# A helical minibinder on the UPF0292 protein Arcpr_1116

The starting design is a 65-residue minibinder that lays its first two helices against a mostly helical face of Arcpr_1116, a UPF0292 protein from Archaeoglobales.

Target sequence: MINYGDFIKALEELIERARDGAVVLVEGRRDVKALRELGVEGKILPISNIPRAKLIELVEGDVIILTDWDEKGERLKREIFEKLLSNGVVADVSIRRKIFSAVNVTEVEDLAKLVFKLHTHPRPL

Starting binder: MDERKERLYAIFNRALKFAEKEPNARNREKINYVVLEKMIRALTGKLTPEELYEEIKEAVEKILQ

This is the structural model for those sequences.
Amino acid sequence: MINYGDFIKALEELIERARDGAVVLVEGRRDVKALRELGVEGKILPISNIPRAKLIELVEGDVIILTDWDEKGERLKREIFEKLLSNGVVADVSIRRKIFSAVNVTEVEDLAKLVFKLHTHPRPL
Amino acid sequence: MDERKERLYAIFNRALKFAEKEPNARNREKINYVVLEKMIRALTGKLTPEELYEEIKEAVEKILQ
């Protein structure tokens, strides 16, 4: 069951953080597309093909990890969180939990489909 | 500071509460999704609170016609 209120609150937090300069880390390009359709601007990095040492060079300050809500996504979240932490960056993992706790999909790329399921008026960014 | 956002959430929450009372499950789903989509546009600055209210009202009327 979907908690629309909780989803909107979590999405608003993500949108504001990204607007204010947070870097959002996702798995792939389809996840970037989905978040853009949901109105998330700013820097969104698909990280599946980025060496971890390079990732540290690309981020500083406010970082949000938003990987899929499954075993692979959890392992990737933990790996990136620990790598960033060892380099003095504490990434936010709470927005990921808030989003996926409110919905019944498990992949970031499916979040936009959730909102635009009826195909009435999609707003790609 | 947060006055615009409070107005948006007031409109959004009332619309969701209205949708909960709709006995037809397909209509409830349609209302919830359109309310969600309109709220996202408002949060990204594309609708004022007044526009959010009017667009939700019009969309709900169309669903329930």

Binder helix 1 runs along the target's N-terminal helix. The binder's K5 forms salt bridges with target E12 and E16, Y9 hydrogen bonds to target E12, and F12 and L16 rest against target Y4. From helix 2, L36, M39, I40 and L43 gather around target I8, while Y33 and E37 reach the target's C-terminal region.

All structures and binding effects here are model predictions, not experimental findings. Each round is compared with the template, the best design up to that point. Residues belong to the binder unless labelled as the target's.

## Helix 1 and the target's N-terminal helix

Round 1 makes F12→W + R41→F. The change seems to hurt predicted binding greatly. W12 meets target Y4, G5 and I8 just as phenylalanine does, and F41 adds a contact with target P124 where arginine has no steady partner. These contacts do not explain the loss, though the larger indole may fit poorly between the helices. The starting design remains the template.

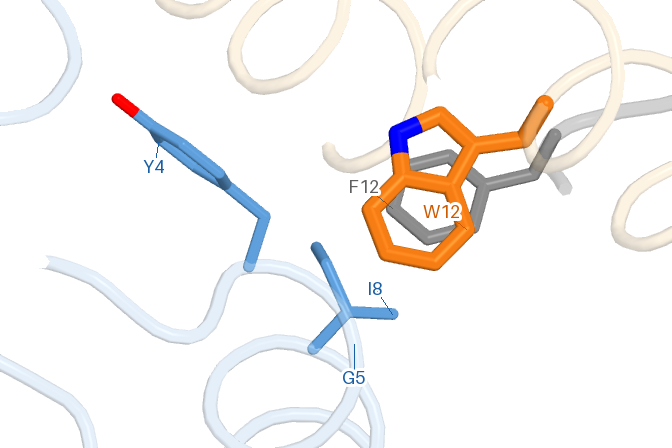
F12→W beside target Y4, G5 and I8, with the old side chain gray, the new one orange and target residues blue. Throughout, dashed lines are the polar contacts of just the one model drawn; only those that persist from model to model count as bonds in the text.

Round 2 makes Y9→F + L43→K. In the model, this appears to compromise binding severely, and the pair is dropped. In the template, both residues lie against target I8 and E12. Phenylalanine lacks the hydroxyl that bonds to target E12, and lysine brings a charge next to nonpolar target I8. Either could matter, but the variant cannot be placed reliably on the target.

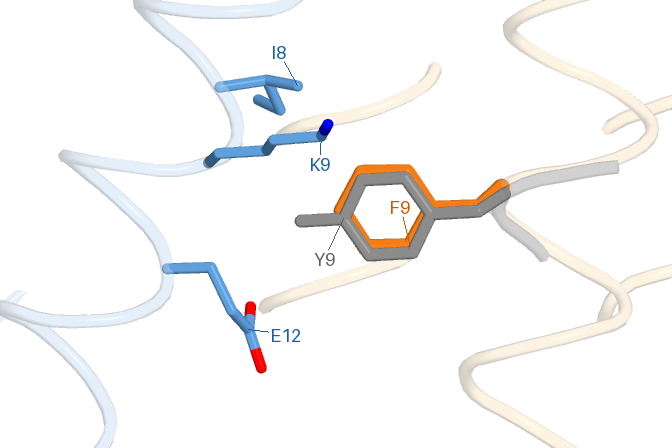
Y9→F with target I8, K9 and E12.

## Helix 2 and the target's C-terminal region

Round 3 makes N32→Y + E37→K. The change helps predicted binding, and the variant becomes the template. Y32 keeps asparagine's contact with target Y4, plausibly offering it a broader, aromatic surface. E37 packs against target F116, whereas K37 only grazes that residue and target V115. The gain cannot be assigned to either substitution, and it comes although F12 loses target G5, L36 loses target F7 and L43 loses target I8.

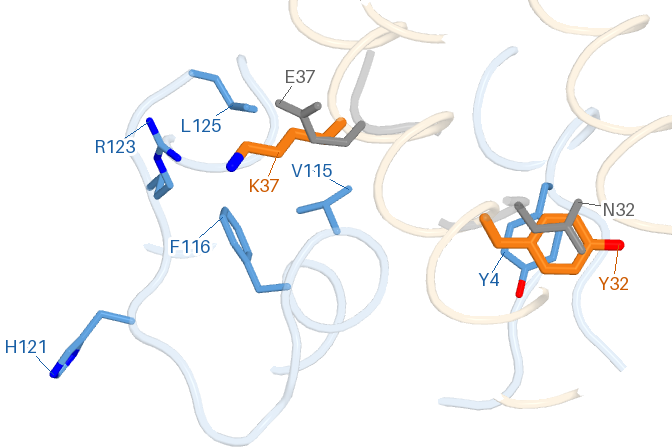
N32→Y + E37→K among target Y4, V115, F116 and R123.

Round 4 makes F12→R + K30→Q + Y33→F. Computed affinity turns out far lower, so the template stands. R12 leaves target I8 for target K9 and a salt bridge with target E12. Q30 removes a like-charge approach to target K117 but only brushes target L118. F33 trades tyrosine's contact with target K117 for target Y4, V115 and H119, keeping target L114. The binder shifts, K5 loses its bridge to target E12, and Y9 leaves target I8. The new contacts seem a poor exchange for the original arrangement.

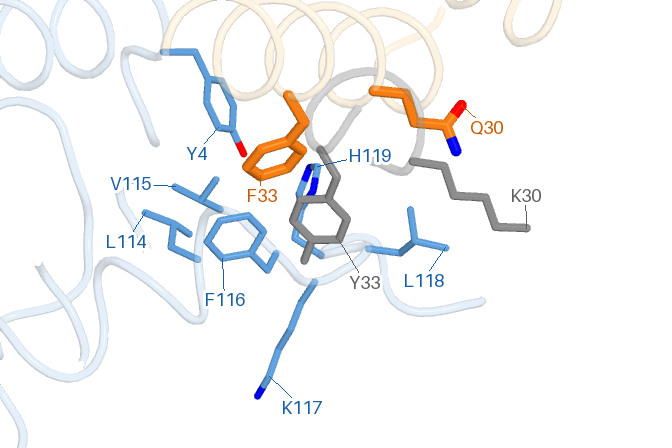
K30→Q + Y33→F near target Y4, L114, K117 and L118.

Round 5 makes Y33→A. For this variant, modelled binding to the target is higher, and it becomes the template. Tyrosine lies against target L114 and K117, while alanine touches target V115. Since removing the ring is enough to help, a small side chain probably lets helix 2 settle more comfortably against this stretch.

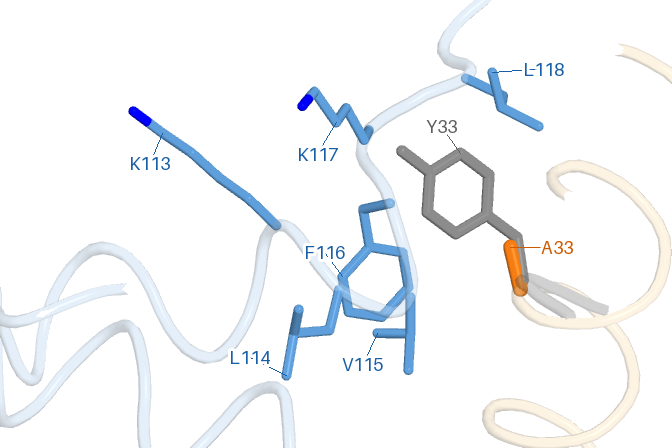
Y33→A facing target L114, V115 and K117.

Round 6 makes K30→R + V35→I + Y53→D. Against the template, its predicted binding is judged better, and all three are carried forward. Position 30 exchanges packing on target L118 for proximity to target R123, a like charge. Neither position 35 nor position 53, in helix 3, holds a steady target contact before or after. The contacts leave the gain unexplained, though an effect on the binder's own fold is possible.

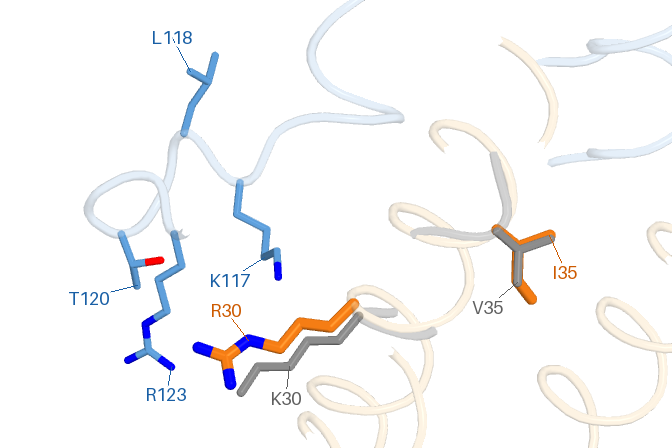
K30→R + V35→I, shown with target K117, L118 and R123.

## Around target I8 and L38

Round 7 makes Y9→L + F12→G + L43→T. The change seems to hurt modelled binding badly and is not kept. In the template, Y9 spans target I8, K9 and E12, F12 covers target I8, and L43 meets target E12. All three side chains shrink, and glycine also tends to destabilize helices. No dependable placement emerges, consistent with too much packing being removed at once.

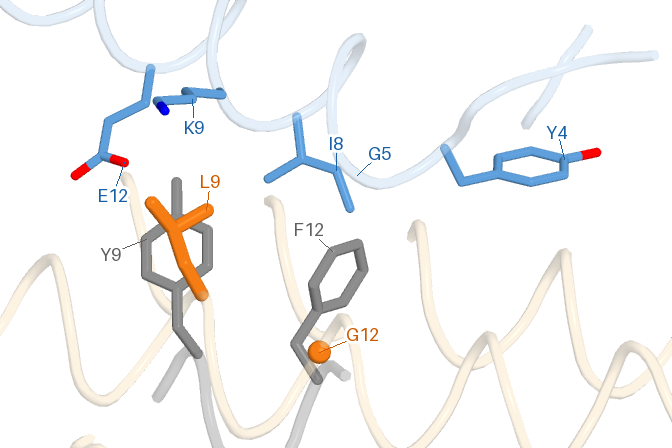
Y9→L + F12→G opposite target Y4, I8, K9 and E12.

Round 8 makes Y32→E + L36→I + K38→R. By prediction, this appears to compromise binding heavily, leaving the template in place. E32 still meets target Y4, but with a carboxylate instead of a ring. I36 keeps leucine's contacts with target Y4, I8 and V115 and loses target L114. Position 38 has no steady partner in either form. Poorer nonpolar packing at 32, 36 or both is a plausible cause.

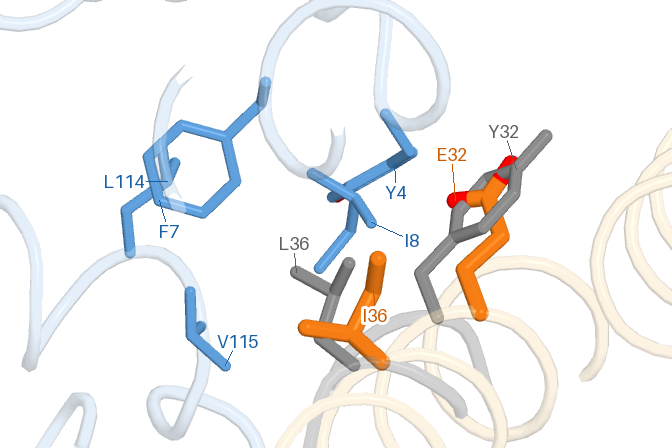
Y32→E + L36→I with target Y4, I8, L114 and V115.

Round 9 makes Y9→K + I40→Y. The change sharply hurts computed binding and is discarded. The model finds no convincing bound arrangement, so only the old contacts offer clues. Lysine could pair with target E12 but lacks the ring that lies on target I8 and K9. Tyrosine may be too large for the spot I40 fills against target L11 and L38.

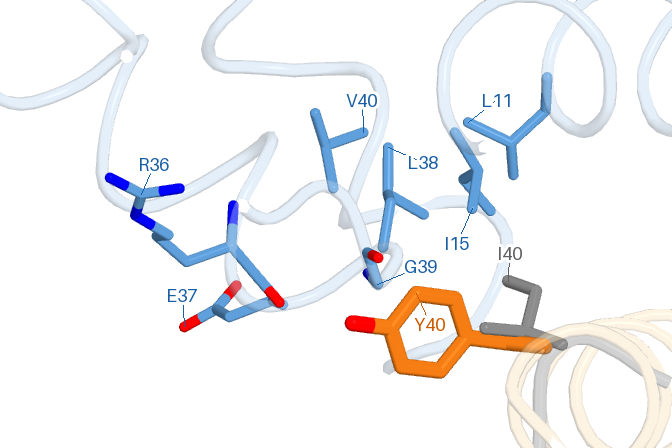
I40→Y near target L11, I15 and L38, with the variant laid onto the earlier design's pose.

## The margins of the interface

Round 10 makes K5→R + R30→Y + I40→V. Predicted affinity turns out lower, and the template is retained. Y30 replaces the like-charge approach to target R123 with packing on that residue and hydrogen bonds to target H121. However, R5 bridges only to target E12, losing target E16, and the shorter V40 keeps target L38 but loses target L11. Those losses may outweigh whatever the tyrosine adds.

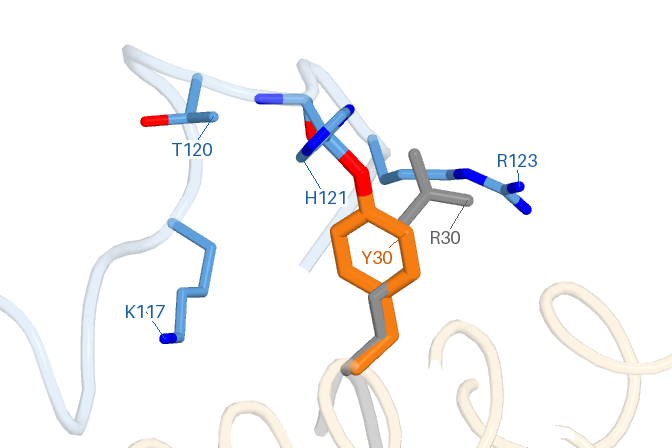
R30→Y beside target H121 and R123.

Round 11 makes V34→E. For this substitution, computed binding is about steady, and the template keeps valine. Neither side chain has a lasting target contact, which is probably why a charge is tolerated here.

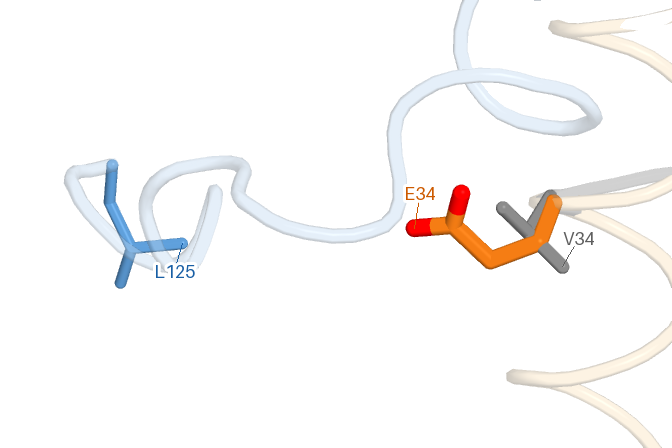
V34→E with target L125.

Round 12 makes A33→I + V34→I + M39→W. Set against the template, its modelled binding is judged far worse, and none is kept. A33 lightly touches target L114 and V115, whereas I33 meets target Y4. Position 34 stays clear of the target, and position 39 moves from target I8 to target E12. The binder shifts, pulling Y9 off target I8 and K9 and bringing K5 near the like charge of target R19. Added bulk at 33 or 39 may be displacing the helices.

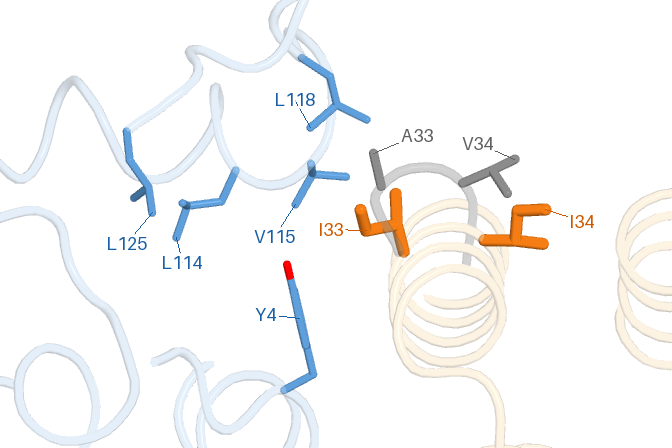
A33→I + V34→I near target Y4, L114, V115 and L125.

## Around target E12

Round 13 makes L43→V. The change seems to hurt predicted binding, so leucine stays. Both side chains pack against target E12, but with valine the neighboring T44 loses target G39. The shorter, β-branched residue may seat this end of helix 2 less well.

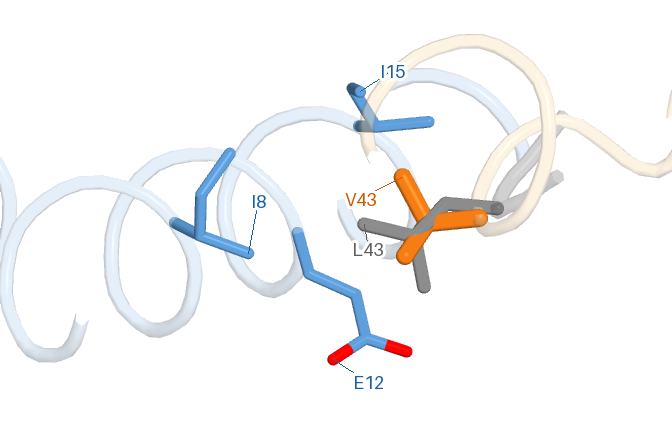
L43→V with target I8, E12 and I15.

Round 14 makes Y9→I. In the calculation, this appears to compromise binding greatly, and it is set aside. Tyrosine packs on target I8, K9 and E12 and hydrogen bonds to the last, while isoleucine holds no steady contact. L43 regains target I8 without making up the difference. Hydrophobicity alone seems insufficient without tyrosine's reach and hydroxyl.

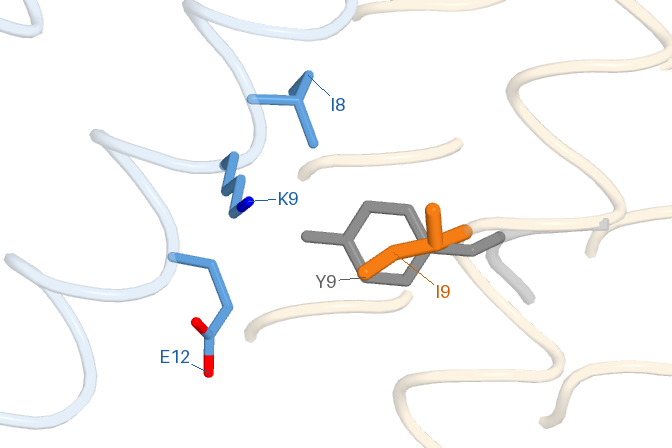
Y9→I opposite target I8, K9 and E12.

Round 15 makes Y9→E. The change strongly hurts modelled binding, and tyrosine stays. Glutamate gives up the same packing and puts a negative charge near target E12, in place of a hydrogen bond donor. L43 again picks up target I8. Repulsion may contribute, but the isoleucine result suggests that losing tyrosine's contacts is costly in itself.

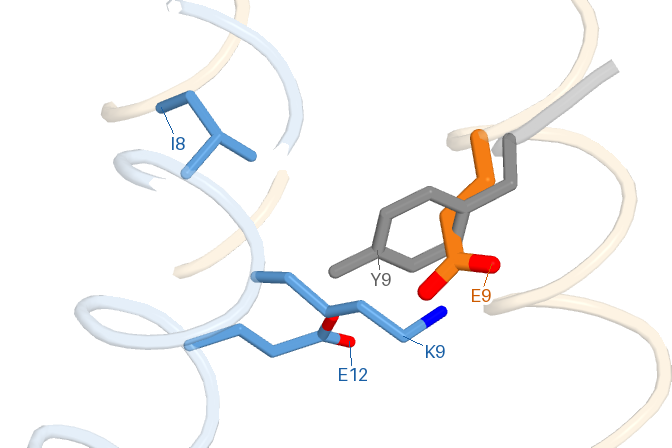
Y9→E opposite target I8, K9 and E12.

## Around target Y4 and G39

Round 16 makes F12→I + Y32→W. Computed affinity turns out much lower, and the template is unchanged. One substitution removes the ring that covers target I8, and the other enlarges the ring against target Y4. The variant has no trustworthy position on the target, so the cause remains open.

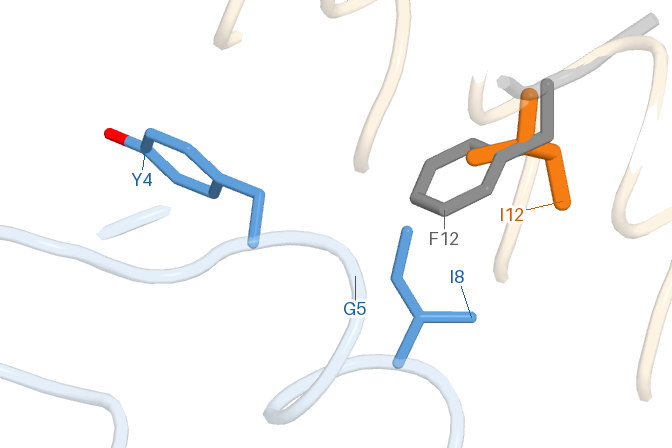
F12→I near target Y4, G5 and I8.

Round 17 makes L16→F. For this variant, predicted binding is far lower, so leucine is retained. Both side chains pack on target Y4, and L43 gains target I8, so the contacts do not account for the drop. A rigid ring may fit poorly beside target Y4, which Y32 and L36 already touch.

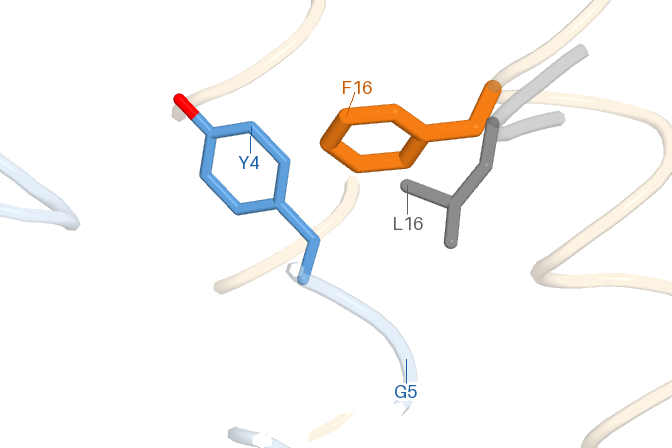
L16→F beside target Y4 and G5.

Round 18 makes Y32→F + T44→S. Compared with the template, its computed binding is judged worse, and the pair is not adopted. F32 still packs on target Y4. T44 lies against target I15 and G39, whereas S44 only skims target R19 and G39. The missing threonine methyl is the more visible explanation, though the lost tyrosine hydroxyl could also count.

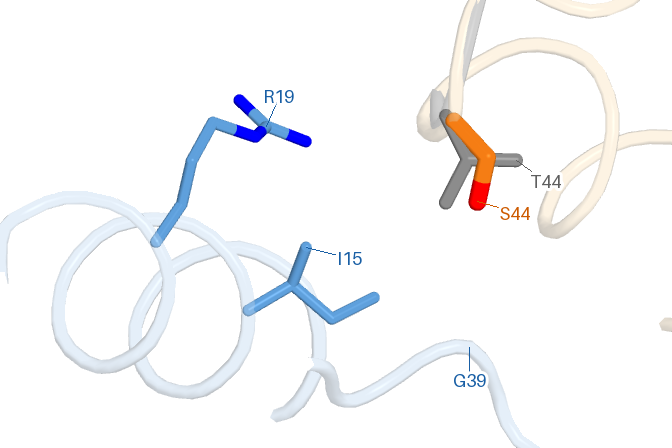
T44→S with target I15, R19 and G39.

## The interface as a whole

The best design is the template from round 6, carrying K30→R + N32→Y + Y33→A + V35→I + E37→K + Y53→D. It is predicted to bind far better than the starting design, and its interface is modelled with confidence.

Final binder: MDERKERLYAIFNRALKFAEKEPNARNRERIYAVILKKMIRALTGKLTPEELDEEIKEAVEKILQ

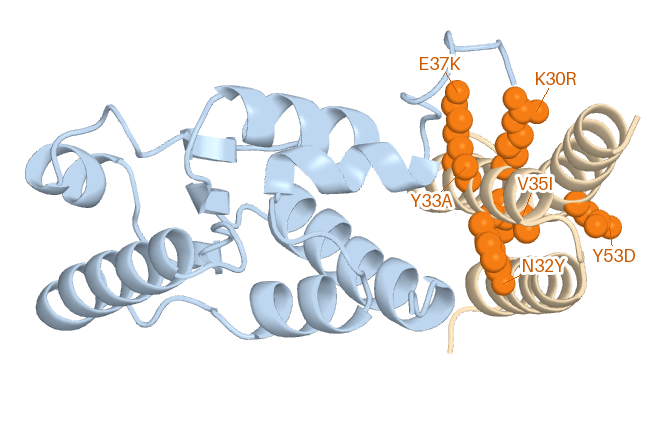
The final complex, with the target pale blue, the binder pale orange and side chains that differ from the start as orange spheres.

The predictions favor a closely fitted nonpolar surface around target Y4 and I8, supplied by F12, L16, Y32, L36 and M39. I40 extends it to target L11 and L38, and T44 to target I15 and G39. At the acidic edge, they favor K5 bridging target E12 and E16, a full-length leucine at 43, and tyrosine at 9 for both packing and a hydrogen bond. Toward the target's C-terminus they favor a small residue at 33, with K37 lying against target V115 and L125, while position 34 tolerates a charge.

Single substitutions argue most clearly against replacing Y9 with isoleucine or glutamate, putting phenylalanine at 16, shortening L43 or keeping tyrosine at 33. Combined substitutions also counsel, less certainly, against replacing F12, enlarging 39, resizing 40 or trimming 44. In these models, the target favors side chains that fit and preserve the seating of both helices over those that merely add bulk or contacts.